# Mutating a nanobody against D,D-heptose 1,7-bisphosphate phosphatase

The target is D,D-heptose 1,7-bisphosphate phosphatase from Deltaproteobacteria. The site centres on a helix and a neighbouring loop, with both polar and hydrophobic side chains.

Target sequence: MKKTNKRAVFLDRDGTINVEVGYLARPEDFVLIDGAAEAIRLLNDAGFAVIVVSNQSGVARGYFTEEDVMKVNDKMLFELNVKGAFVDAVYYCPHHPDFGSGEYGVDCDCRKPKAGMVKKAEEEFGVSIDGSFVVGDHKGDIELGKNIGAKTVLLLSGHGAEEAEKLKAEGIVPDHTCEDLLSAVKYILGS

Starting nanobody: QVQLQESGGGLVQAGGSLRLSCAASERSTDFHYMGWFRQAPGREREFLAQINPILDIAYYAESVKDRTTISRDNAKNTVYLEMNNLNADDTGIYFCAATRTAIYLSNGNADYWGQGTQVTVSS

The predicted pose of the binder on its target:
Amino acid sequence: MKKTNKRAVFLDRDGTINVEVGYLARPEDFVLIDGAAEAIRLLNDAGFAVIVVSNQSGVARGYFTEEDVMKVNDKMLFELNVKGAFVDAVYYCPHHPDFGSGEYGVDCDCRKPKAGMVKKAEEEFGVSIDGSFVVGDHKGDIELGKNIGAKTVLLLSGHGAEEAEKLKAEGIVPDHTCEDLLSAVKYILGS
Amino acid sequence: QVQLQESGGGLVQAGGSLRLSCAASERSTDFHYMGWFRQAPGREREFLAQINPILDIAYYAESVKDRTTISRDNAKNTVYLEMNNLNADDTGIYFCAATRTAIYLSNGNADYWGQGTQVTVSS
Repeated sequence: MKKTNKRAVFLDRDGTINVEVGYLARPEDFVLIDGAAEAIRLLNDAGFAVIVVSNQSGVARGYFTEEDVMKVNDKMLFELNVKGAFVDAVYYCPHHPDFGSGEYGVDCDCRKPKAGMVKKAEEEFGVSIDGSFVVGDHKGDIELGKNIGAKTVLLLSGHGAEEAEKLKAEGIVPDHTCEDLLSAVKYILGS
Repeated sequence: QVQLQESGGGLVQAGGSLRLSCAASERSTDFHYMGWFRQAPGREREFLAQINPILDIAYYAESVKDRTTISRDNAKNTVYLEMNNLNADDTGIYFCAATRTAIYLSNGNADYWGQGTQVTVSS
């Protein structure tokens, strides 16, 4: 694949693209957040690489399998495509250092806020972190963006309001905070 | 060259079923999606169903999902379409299609198309 040098938007999945339901395991329970497909289509039209990076500790916890994660991700791709939007790549981390057994109960390099999934995307797609964004509803998304030098957008959807309080208590300031992905994309495109 | 070969078309009585096959010239698992479209005379090509052959997960157009099944047999590099309770509006040419990428684009955005097989529904 030819490297693009495009700027990227790294998106969380749950609570950012789809409605947060806690340990989403089945494709039939996947529901897009209103405006998420339009937001992603706007990024597609503006020439950003759109890359999903998600922590899926439900695998380590034994709540679902990696195959379940892949099926839910495939449902996401289908639902976005029906609405004229697309995602360039999807990465997930199935690990957790405190939970799980065997291969999943590890302190890996891929679990956000560590940068392993972003580094893999850089290697595979040649995206530029300079001028790129990380968008999500969790503290770990903001920390990821800070760790890699990307701009950070916290969404108040999903867990974002609670996570905003945690960030404030730790003195970590997102570059922008807004209600949902569509608002975040309007901010990104205005930058 | 990738070739997709449809079979199983022909004349069907109203209320009956169609069962179509699409055999690929390479491994079905080399595609991200394989699927089915149809085209009635004078109308645009219409998406019916697609399947991810690796994950064995199927997706359907809302208008036909209650009477349609797509399935795959990776050992034969083949996907199947079954549609029940046919009516005259189901008459048309049925096309197999495939994509290599994770991006699914409906209405003619597939990377590969079969030649199509005619299905005619009579009263």

Structures and outcomes alike are computed rather than measured, with each effect based on scoring a predicted interface. Numbering is sequential along each chain. Every mutation is in the nanobody, and each variant is compared with its parent, the best design so far.

## Asn52Gly

Asn52 in CDR2 hydrogen-bonds to target Asp74. What happens without its side chain?

Result: The mutation is predicted to be damaging, and no reliable pose emerges. Losing the hydrogen bond is a likely cause.

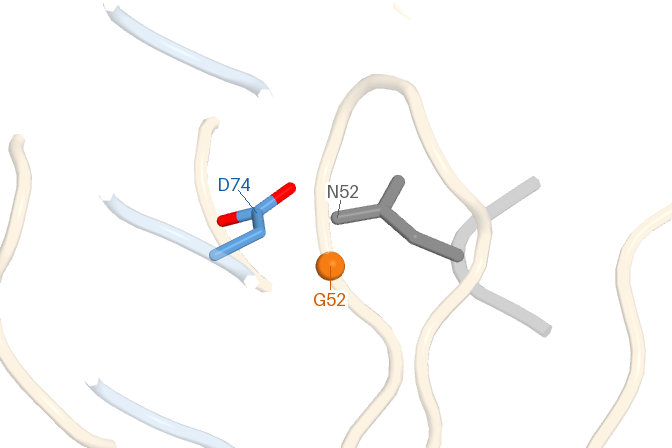
Asn52Gly beside target Asp74, with the old side chain gray, the new residue orange and the target blue. Dashes in these pictures mark polar contacts in a single prediction; the text counts only contacts that most of the models share.

## Asn52Ile/Ile57Gln

Asn52 bonds to target Asp74, while Ile57 rests against target Pro27. Can these CDR2 positions trade polar and hydrophobic character?

Result: The variant is inferior by the score, its placement uncertain. Isoleucine cannot supply the side-chain hydrogen bond, though either mutation may be responsible.

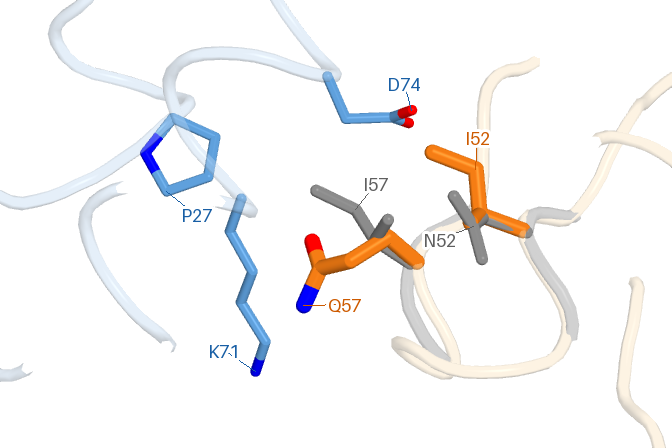
Asn52Ile/Ile57Gln laid onto the parent's pose, with target Pro27, Lys71 and Asp74.

## Ile103Thr

Ile103 in CDR3 contacts target Phe86. How does a smaller, polar threonine fare?

Result: It is predicted to destabilize the complex, and the pose is unresolved. In this parent, the position may depend on hydrophobic contact with Phe86.

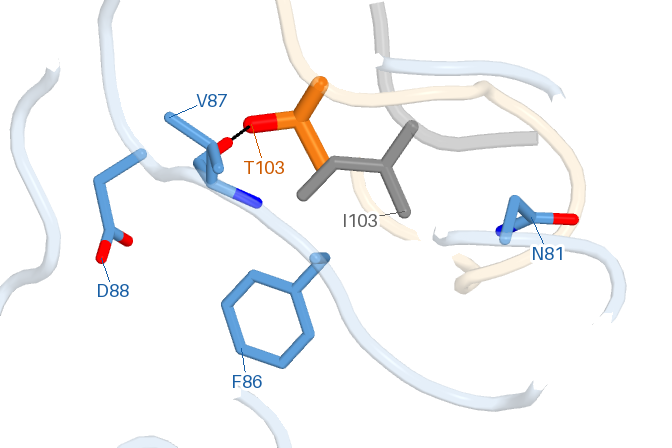
Ile103Thr with target Asn81, Phe86, Val87 and Asp88.

## Thr101Arg/Tyr104Trp

In CDR3, Thr101 has no consistent partner, while Tyr104 lies against target Asn81 and bonds to it through its own backbone. What do larger residues bring?

Result: The pair is predicted to be strongly advantageous and is carried forward. Trp104 covers target Leu77, Phe78 and Asn81, while Arg101 grazes target Asp88 and Phe125. The nanobody shifts: its His32, Tyr33 and Leu55 gain target Met70, Leu77 and Glu67, respectively, while its Gln50, Leu55 and Ile57 leave Phe78, Asp74 and Pro27. The broad indole plausibly suits the hydrophobic patch, and arginine the nearby acid, but their shares cannot be separated here.

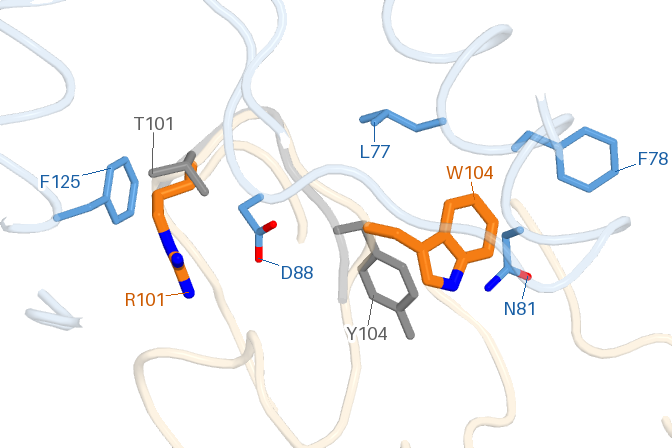
Thr101Arg/Tyr104Trp with target Leu77, Phe78, Asn81, Asp88 and Phe125, the old binder laid onto the new pose.

## Tyr59His

Tyr59 in CDR2 leans on target Phe78. Does a smaller ring serve?

Result: Histidine is far inferior by the score and yields no dependable pose. Its more polar ring probably matches Phe78 less well.

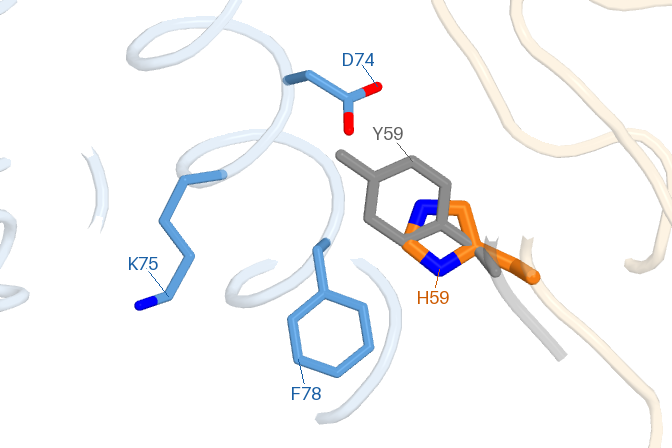
Tyr59His with target Asp74, Lys75 and Phe78.

## Asn52Tyr

Asn52 still bonds to target Asp74. Can tyrosine's hydroxyl take over?

Result: The change is predicted to be severely damaging, leaving the pose uncertain. Alongside the earlier replacements, this suggests a need for a compact hydrogen-bond donor.

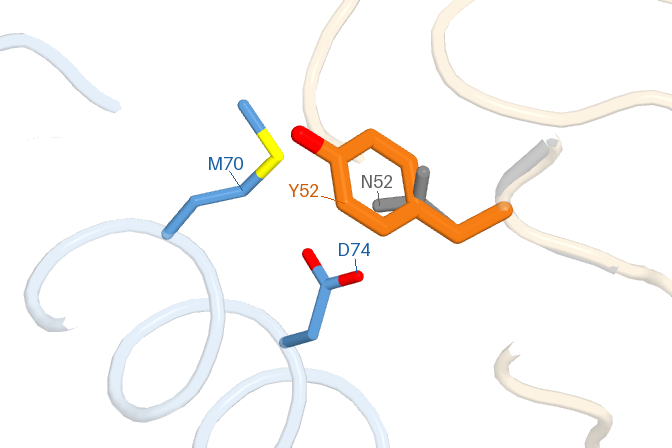
Asn52Tyr laid onto the parent's pose, with target Met70 and Asp74.

## Ile103Val/Trp104Tyr

Ile103 now touches target Asp88 and Ala89, and Trp104 covers target Leu77, Phe78 and Asn81. What if both shrink?

Result: Together they are predicted to destabilize the complex. Val103 meets target Phe86 and Asp88, and Tyr104 keeps tryptophan's partners. Binder His32 loses target Met70, and the backbone of binder Gly108 loses its bond to target Lys2. Smaller side chains may fill the interface less completely.

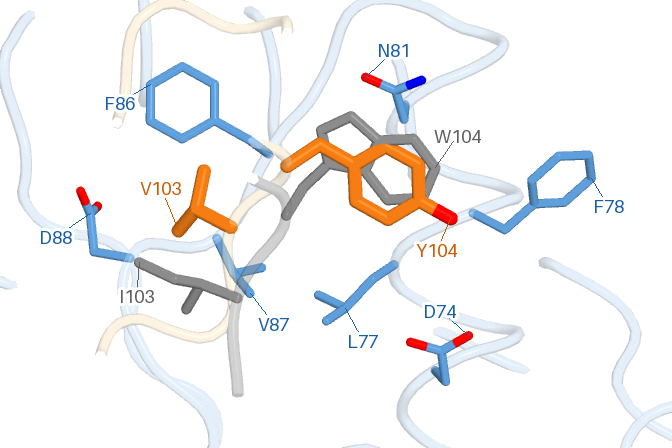
Ile103Val/Trp104Tyr with target Leu77, Phe78, Asn81, Phe86 and Asp88.

## His32Phe/Trp104Tyr

His32 in CDR1 touches target Met70 and bonds to Asp74, while Trp104 spans target Leu77, Phe78 and Asn81. Are other rings interchangeable with these?

Result: By the score this variant is far inferior, and it has no trustworthy pose. Phenylalanine's ring cannot hydrogen-bond to Asp74, which may compound any cost of losing tryptophan.

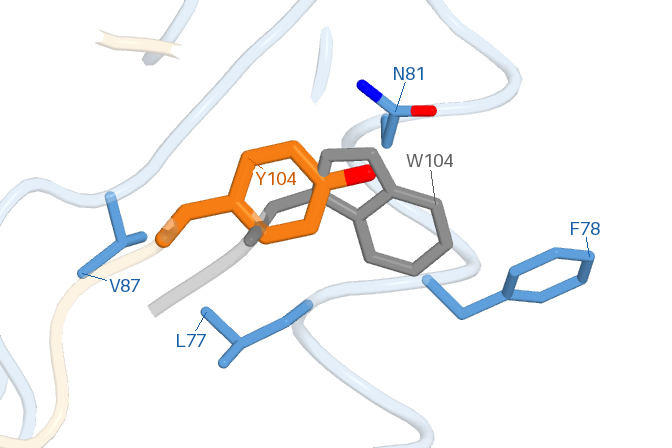
Trp104Tyr with target Leu77, Phe78, Asn81 and Val87.

## Tyr59Pro

Tyr59 sits against target Phe78. What does proline do there?

Result: It is predicted to destabilize the complex greatly, with no clear pose. Proline removes the aromatic surface and may also distort the backbone.

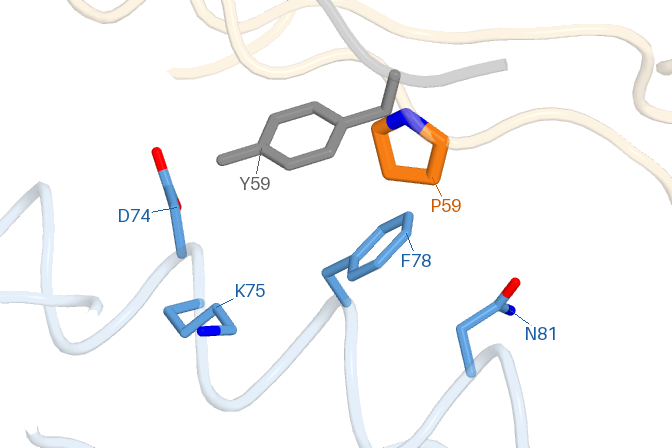
Tyr59Pro with target Asp74, Lys75, Phe78 and Asn81.

## Ala102Met/Ile103Trp

Ala102 in CDR3 only brushes target Leu77 and Val90, while Ile103 contacts target Asp88 and Ala89. Is there room for more bulk?

Result: The combination is predicted to be damaging. Met102 reaches target Leu77, Ala89 and Val90, and Trp103 meets target Phe86. The nanobody moves, gaining contacts with target Phe78 and Asp74, but its His32, Tyr33 and Leu55 lose Met70, Leu77 and Glu67, respectively. That rearrangement may outweigh the added packing.

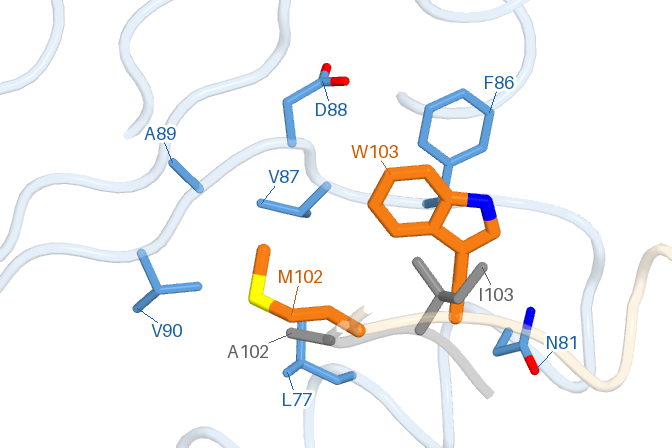
Ala102Met/Ile103Trp with target Leu77, Phe86, Ala89 and Val90, the old binder laid onto the new pose.

## Arg101Val

Arg101 makes only glancing contact with target Asp88 and Phe125. Can valine replace it?

Result: Valine is predicted to be highly damaging, and no pose is well defined. Such light contacts do not explain the loss, though charge attraction to Asp88 might.

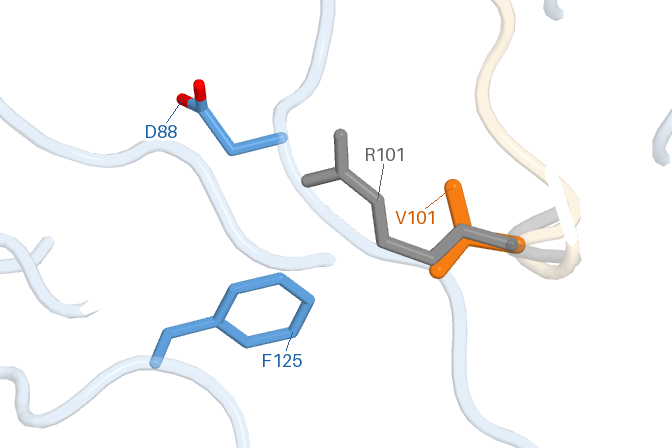
Arg101Val laid onto the parent's pose, with target Asp88 and Phe125.

## Ala102Met

Ala102 scarcely reaches target Leu77 and Val90. What does methionine do alone?

Result: This variant is superior by the score and becomes the parent. Met102 nestles against target Asn73 and Val90, probably filling spare space, although the bond from binder Gly108 to target Lys2 goes. This implicates Trp103 in the earlier pair's loss.

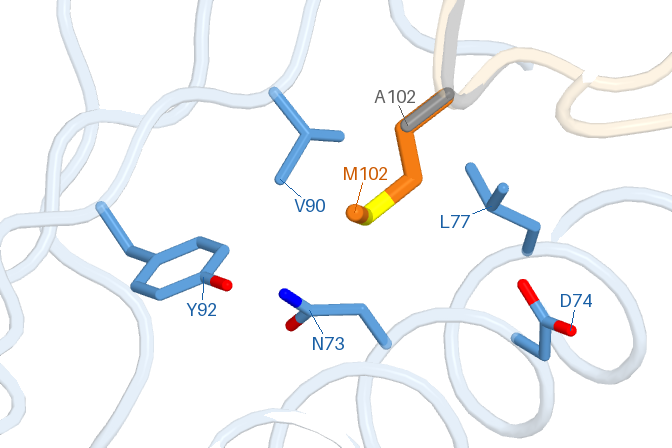
Ala102Met with target Asn73, Leu77, Val90 and Tyr92.

## Tyr33Val/Met102Leu

Tyr33 in CDR1 bonds to target Asp74 and lies against it and Leu77. Met102 contacts target Asn73 and Val90. How do branched aliphatic residues compare?

Result: They are predicted to destabilize the complex. In a shifted pose, Val33 has no steady partner and Leu102 meets target Leu77, Val87, Asp88 and Ala89. Despite gains elsewhere, binder His32 and Ile54 leave target Met70, and His32 loses its Asp74 bond. Reduced bonding to Asp74 is a plausible cause, though neither mutation is isolated.

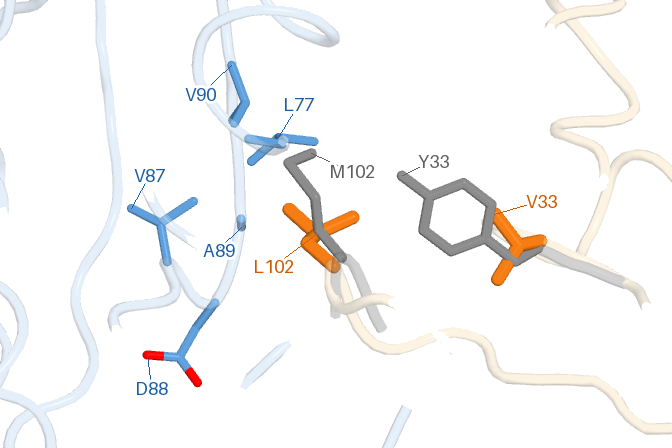
Tyr33Val/Met102Leu with target Leu77, Val87, Asp88 and Ala89, the old binder laid onto the new pose.

## Trp104Met

Trp104 covers target Leu77, Phe78 and Asn81, and now hydrogen-bonds to Asn81. Will a flexible hydrophobic chain do?

Result: Methionine is far inferior by the score. It keeps the same neighbours but loses the bond, while binder Tyr33 gains target Phe78. The indole's breadth and hydrogen bonding may both matter.

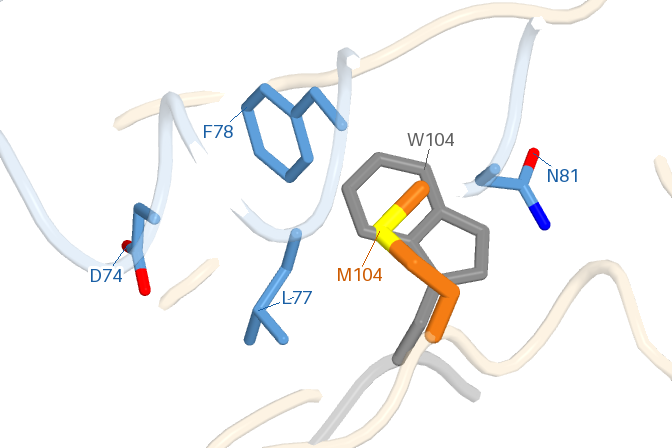
Trp104Met with target Leu77, Phe78 and Asn81.

## Ile103Tyr

Ile103 rests on target Asp88. Does tyrosine suit this spot?

Result: The mutation is predicted to be very damaging. Yet Tyr103 touches target Val87 and Asp88, binder Tyr59 bonds to target Asp74, and binder Met102 gains target Leu77. These contacts leave the loss unexplained, although a large ring may fit poorly.

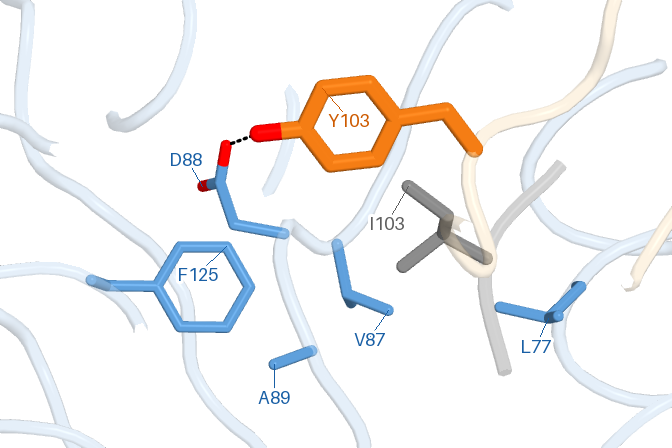
Ile103Tyr with target Val87, Asp88, Ala89 and Phe125.

## Tyr59Arg

Tyr59 now contacts target Asp74 and Phe78. What about a positive charge near that acid?

Result: Arginine is predicted to destabilize the complex sharply, and the pose is unreliable. Like histidine and proline, it probably cannot reproduce tyrosine's fit against Phe78.

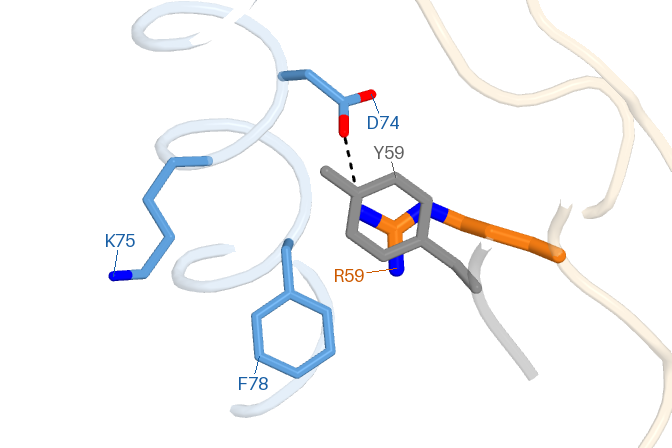
Tyr59Arg with target Asp74, Lys75 and Phe78.

## Ile103Thr in the current parent

Ile103, originally against target Phe86, now lies on target Asp88. How does threonine fare in this setting?

Result: It is predicted to stabilize the complex and is kept. Thr103 retains the Asp88 contact and hydrogen-bonds to the backbone of target Val87. Binder Arg101 bonds to the backbone of Asp88, while binder Met102 and Asn109 gain target Tyr92 and Phe86, respectively. The same mutation was inferior earlier, so the remodelled CDR3 probably places threonine within reach of a polar partner.

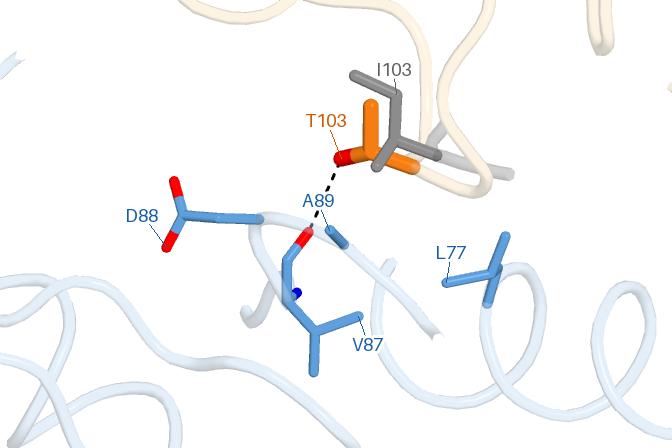
Ile103Thr with target Leu77, Val87, Asp88 and Ala89.

## What the target wants from a binder

The best design is Thr101Arg/Ala102Met/Ile103Thr/Tyr104Trp. It is far superior to the start by the score, and its interface is predicted with confidence.

Final nanobody: QVQLQESGGGLVQAGGSLRLSCAASERSTDFHYMGWFRQAPGREREFLAQINPILDIAYYAESVKDRTTISRDNAKNTVYLEMNNLNADDTGIYFCAATRRMTWLSNGNADYWGQGTQVTVSS

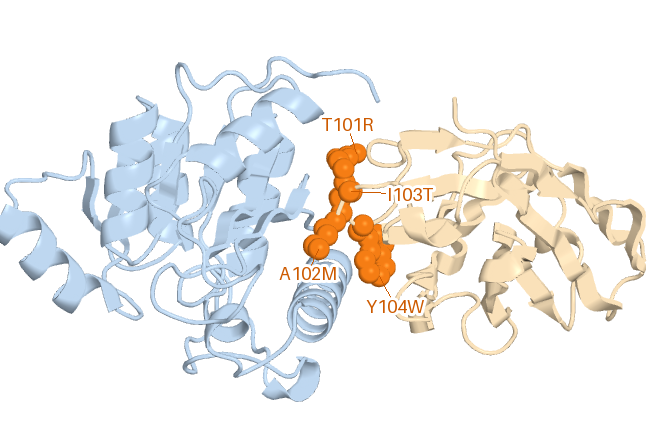
The final complex, with the target pale blue, the binder pale orange and the mutated side chains as orange spheres.

Along the helix, the predictions favor hydrogen-bond donors around target Asp74, supplied by binder His32, Tyr33 and a compact Asn52, with the hydrophobic Ile54 and Leu55 covering target Met70. They also favor tyrosine at binder position 59 against target Phe78, and tryptophan at 104 across target Leu77, Phe78 and Asn81.

Toward the adjoining loop and strand, they favor arginine at binder position 101 near target Asp88 and methionine at 102 against target Asn73, Val90 and Tyr92. With the rest of CDR3 in place, threonine at 103 is preferred beside the backbone of target Val87.

The predictions argue against removing the donors to Asp74, replacing binder Tyr59 or Arg101, shrinking Trp104, or putting a large aromatic residue at position 103.